The binder covered a largely helical surface of an ANTAR domain-containing protein from Brevibacillus, where exposed hydrophobic side chains lay among polar and positively charged ones. All structures and contacts described here, like every gain, loss or absence of change, were estimated by computation rather than measured.

Target sequence: MRSDRIQIIIQQTKEKVSAKALEDHEAVVGIMAMAKNFMLNEESVRHIIHEVLDGDKERMAKALTVASHLIDESLIQKIISDVK

Starting binder, a nanobody: QVQLVESGGGLVQAGGSLRLSCAASGRNPEIFSMGWFRQAPGKEREIVGAIHLVFGGTYYADSVRGRVTISRDYAQNTVYLQMNSLKPEDTAVYYCAASESFDDDTLGDESKYDYWGQGTQVTVSS

Residues were numbered sequentially along each chain, not by an antibody scheme. In the starting model, CDR1 lay against the target's R5, I9, M34 and F38, CDR2 reached G30 and a patch around T13 and K16, and CDR3 ran alongside R5, I9, Q12 and K16. The framework also took part, with Y74 against the target's M32, A33, I71 and E73, and N77 hydrogen-bonded to its N37. Each trial made one or two swaps in the baseline, the best binder up to that point.

The first trial combined F32L in CDR1 with V54L in CDR2. F32 had packed against the target's I9, M34 and F38, and V54 against its G30. With both swaps, the complex was predicted to form far less readily. No reliable pose emerged. Leucine may have filled the ring's space poorly or crowded the helix at G30, but the two effects could not be separated here.

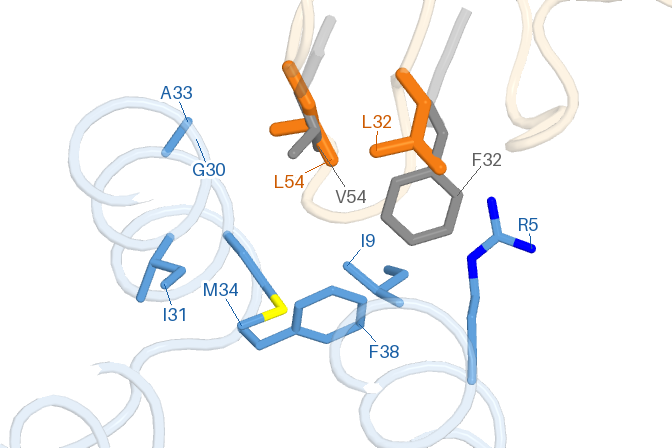
F32L and V54L near the target's I9, G30, M34 and F38, with old side chains gray, new ones orange and target residues blue. Throughout, dashed lines are the polar contacts of just the one model drawn; the discussion ignores those that don't recur across predictions.

The second trial paired F32G with E100R in CDR3, where the backbone of E100 had hydrogen-bonded to the target's R5. Predicted engagement was reduced relative to the baseline, and the binder could not be placed with confidence. Glycine removed the side chain that had met the hydrophobic patch, while arginine brought a positive charge near R5. Either could have been responsible.

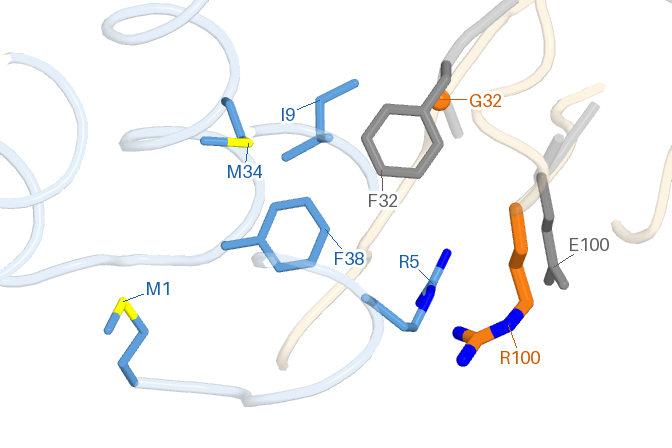
F32G and E100R beside the target's R5, I9, M34 and F38.

The third trial made R27W, at a CDR1 position with no steady hold on the target. Set against the baseline, its predicted binding was far inferior. The model settled on no clear arrangement, and the contacts offered no explanation.

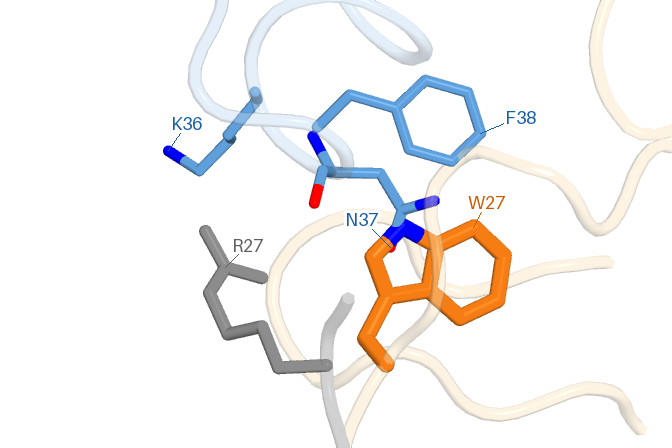
R27W, laid onto the earlier pose, near the target's K36, N37 and F38.

V54T and F55S came next, both in CDR2. V54 had rested on the target's G30, and F55 on its Q12, T13, K16 and L22. The complex was expected to form much less readily, and its geometry was uncertain. Together the swaps made a hydrophobic loop tip smaller and more polar, which probably weakened its packing.

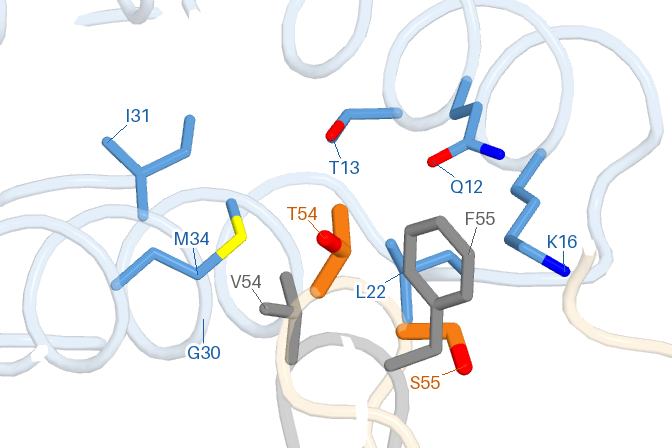
V54T and F55S with the target's Q12, T13, K16, L22 and G30.

The fifth trial, F55Y, kept the ring that had occupied this patch and added a hydroxyl. Modelled engagement fell sharply, leaving no dependable pose. The site may have lacked room for the hydroxyl, or a partner to compensate for burying it.

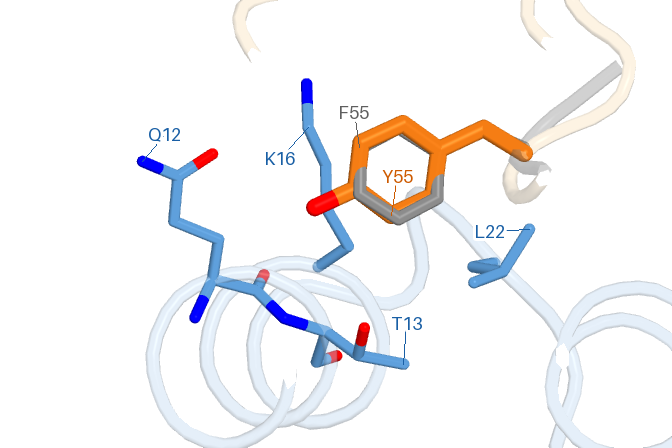
F55Y among the target's Q12, T13, K16 and L22.

The sixth trial combined E30V and F32V in CDR1. E30 had formed a salt bridge with the target's R5 and packed on F38, which F32 also touched. Predicted binding was far weaker than the baseline's, and no placement was convincing. Valine could supply neither the charge nor the broad aromatic face, though the share of each loss was unknown.

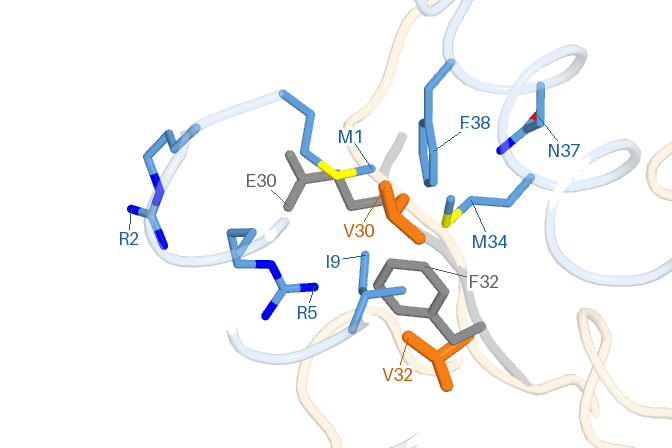
E30V and F32V, superposed on the earlier pose, near the target's R5, I9, M34 and F38.

R27E then reversed the charge at binder position 27, where the arginine had lacked a stable partner. The complex was predicted to form less readily, and its pose was unresolved. Since tryptophan had also fared poorly, the arginine may have helped indirectly, perhaps by shaping CDR1.

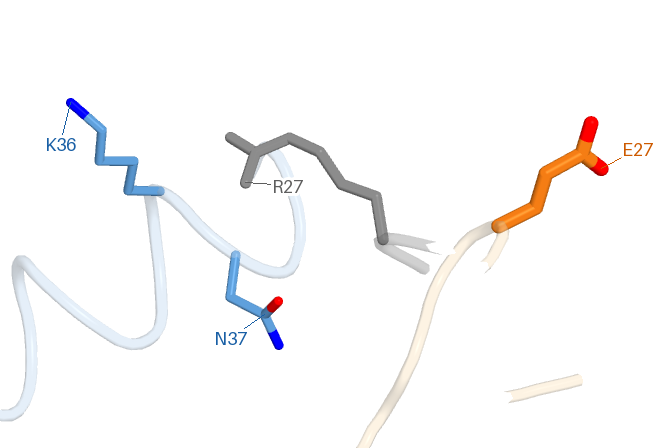
R27E, laid onto the earlier pose, beside the target's K36 and N37.

The eighth trial joined N28L to F55T. N28, in CDR1, had only grazed the target's F38, whereas F55 had lain across the patch from Q12 to L22. Computed engagement was greatly reduced, with no trustworthy pose. Threonine's cost was not isolated, but the result agreed with a preference for phenylalanine at binder position 55.

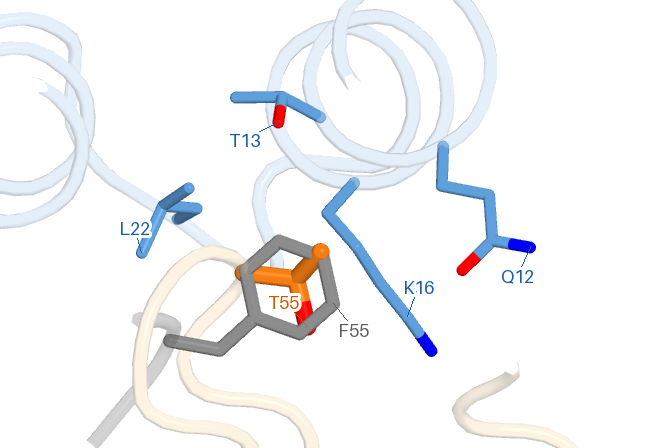
F55T with the target's Q12, T13, K16 and L22.

The ninth trial made E30M and S99G, replacing the partner of the target's R5 and a CDR3 serine without lasting contacts. Against the baseline, predicted binding was much poorer, and the binder's position was ill defined. Methionine offered length but no charge, and glycine may also have loosened CDR3.

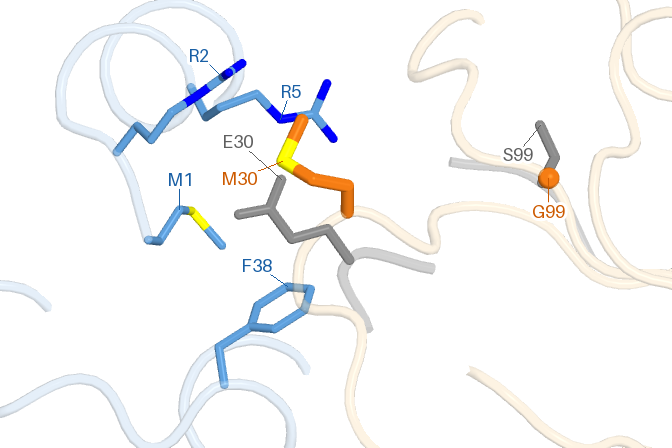
E30M and S99G, overlaid on the earlier pose, with the target's M1, R2, R5 and F38.

The tenth trial made F32L alone, removing the ring from the target's I9, M34 and F38. The complex was expected to form less readily, again without a secure pose. Hydrophobicity alone was apparently insufficient here. The loss was milder than in the first trial, suggesting that V54L had added a cost of its own.

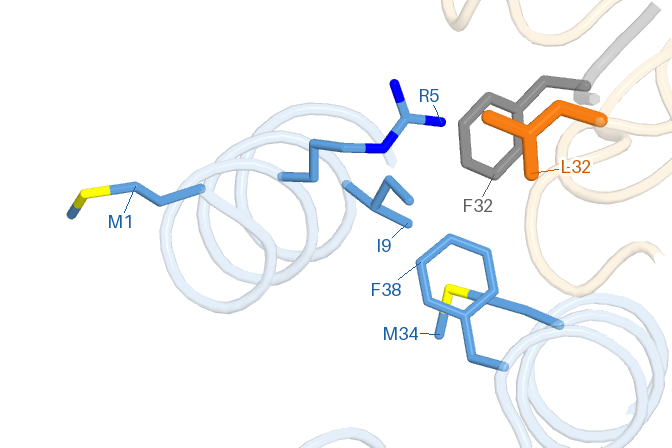
F32L against the target's R5, I9, M34 and F38.

The eleventh trial coupled E30F, at the salt bridge to the target's R5, with K112E, at a CDR3 position without regular target contact. Predicted engagement dropped steeply, and no credible pose remained. A ring at binder position 30 could not have kept the charge pair, although K112E may have contributed too.

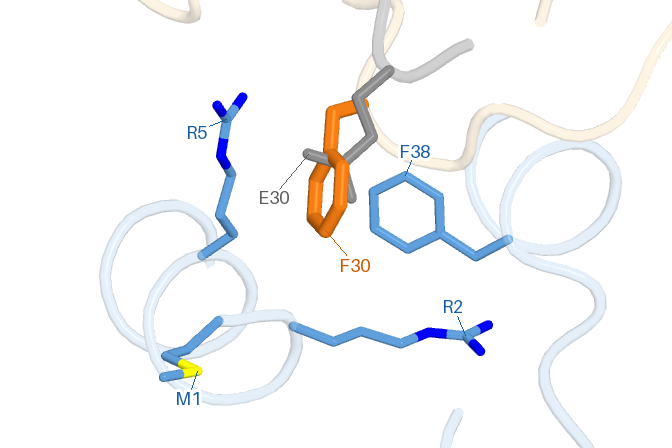
E30F near the target's M1, R2, R5 and F38.

F32P and D105E followed. F32 had covered the target's hydrophobic patch, while D105, in CDR3, had made no persistent contact. Modelled binding was far below the baseline's, and the docking was uncertain. Proline removed the ring and could have distorted CDR1, but its effect was not separated from that of D105E.

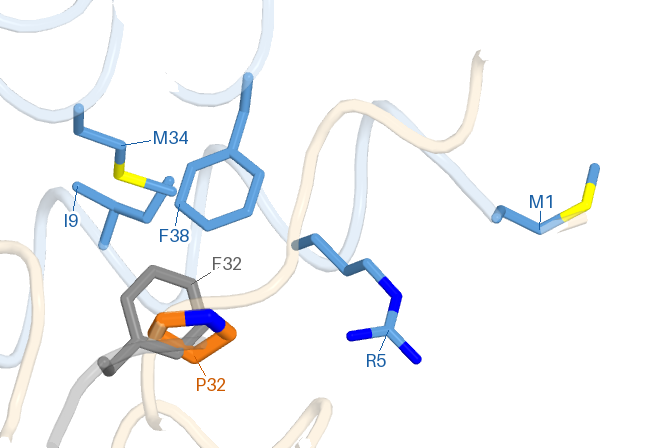
F32P beside the target's R5, I9, M34 and F38.

The thirteenth trial made F102Y and D103S in CDR3. F102 had packed on the target's I9 and Q12, and D103 had brushed Q12. With these swaps, the complex was predicted to form more readily. Y102 kept the packing and added a hydrogen bond to the target's T13, while S103 remained at the margin. The hydroxyl's new partner was a plausible cause, though neither swap was tested alone. Both were carried into the new baseline.

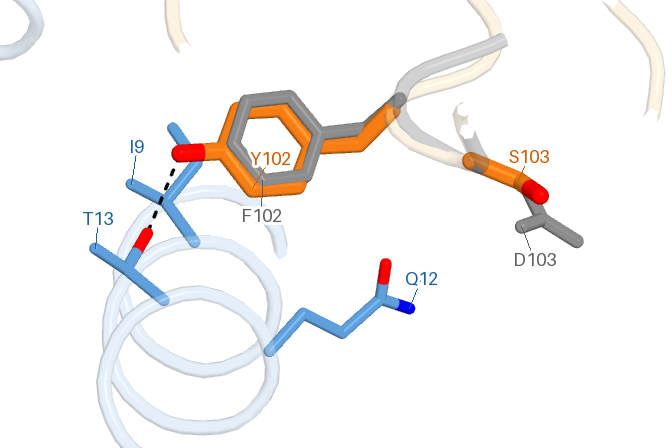
F102Y and D103S with the target's I9, Q12 and T13.

The fourteenth trial combined E30Q and D104E, at the binder's salt bridges to the target's R5 and K16, respectively. Predicted engagement was much reduced relative to the new baseline, and no firm pose was obtained. Glutamine kept the shape but lost the charge, whereas glutamate kept the charge but lengthened the side chain. Either mismatch might have disrupted a bridge.

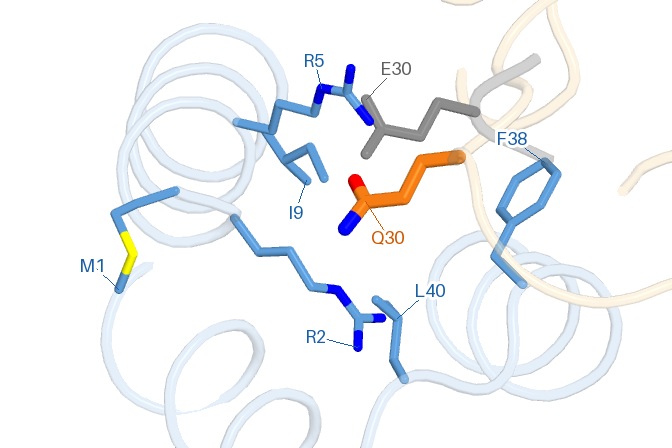
E30Q near the target's R2, R5, I9 and F38.

N28H then replaced the CDR1 asparagine that had just reached the target's F38. Its predicted binding was about the same as the baseline's. H28 packed on the target's M39 instead, apparently exchanging one peripheral contact for another, and the swap was not kept.

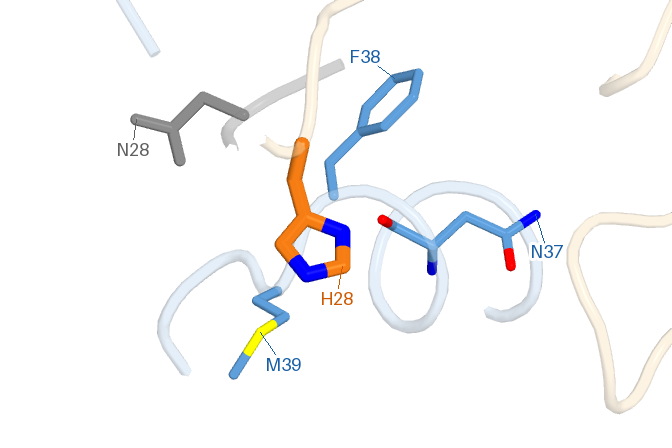
N28H beside the target's N37, F38 and M39.

The sixteenth trial, F32Y, added a hydroxyl to the ring lying on the target's I9, M34 and F38. The complex was expected to form less readily. Y32 retained those contacts and also touched R5, but the binder lost Y74's packing on the target's E73 and the backbone hydrogen bond from E100 to R5. The larger side chain may have displaced R5 or shifted the binder slightly.

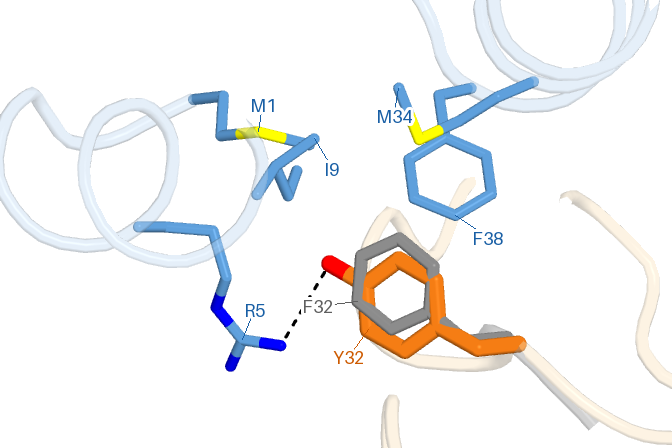
F32Y among the target's R5, I9, M34 and F38.

The seventeenth trial made I31Y in CDR1, where the isoleucine had scarcely met the target's F38. Predicted engagement was greatly improved. Y31 packed on the target's N37. In the framework, Y74 gained packing on the target's K36, and both Y74 and A75 gained backbone hydrogen bonds to it. The larger ring probably filled space at the edge of the interface and helped seat the framework against that helix. The swap was kept.

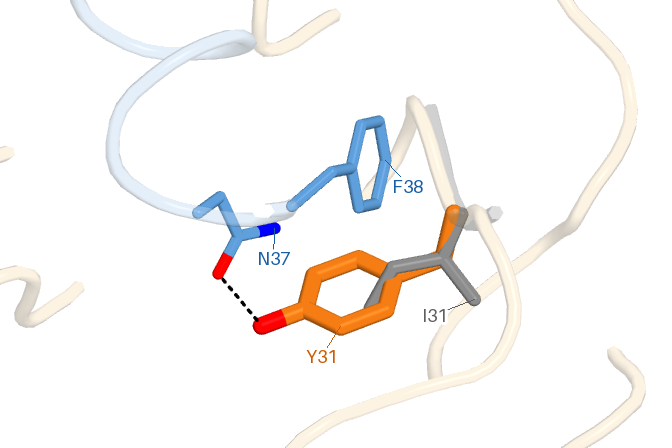
The binder's I31Y next to the target's N37 and F38.

The best design overall therefore carried I31Y, F102Y and D103S. Its predicted binding was far better than that of the starting nanobody, although the modelled interface was only moderately confident.

Final sequence: QVQLVESGGGLVQAGGSLRLSCAASGRNPEYFSMGWFRQAPGKEREIVGAIHLVFGGTYYADSVRGRVTISRDYAQNTVYLQMNSLKPEDTAVYYCAASESYSDDTLGDESKYDYWGQGTQVTVSS

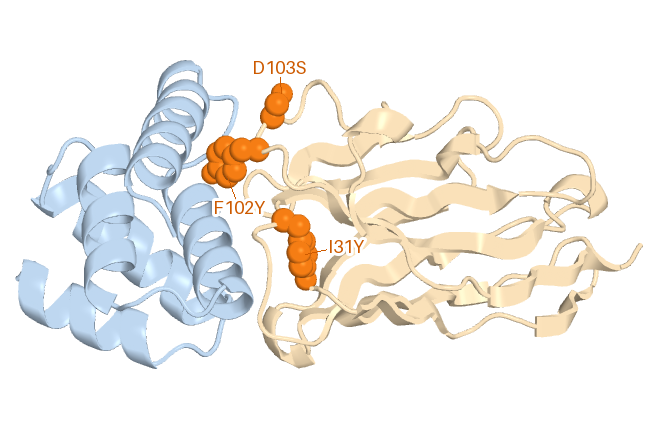
The whole final complex, with the target pale blue, the binder pale orange and side chains that differ from the start as orange spheres.

For this target, the predictions favored aromatic packing flanked by acidic side chains. They favored phenylalanine at binder position 32, on the target's I9, M34 and F38, and at 55, against T13, K16 and L22, with the compact V54 over G30. The binder's E30 and D104 paired with the target's R5 and K16, and the backbone of E100 also held R5, although swaps at these three positions were only tested in pairs. Tyrosine suited binder position 31, against the target's N37, and, in company with S103, position 102, where it reached T13. Framework residues Y74, A75 and N77, never varied, completed the interface around the target's K36, N37 and E73. The predictions disfavored smaller side chains or an added hydroxyl at binder positions 32 and 55, variants lacking the charge at 30, and both replacements of R27, despite its lack of a steady target contact.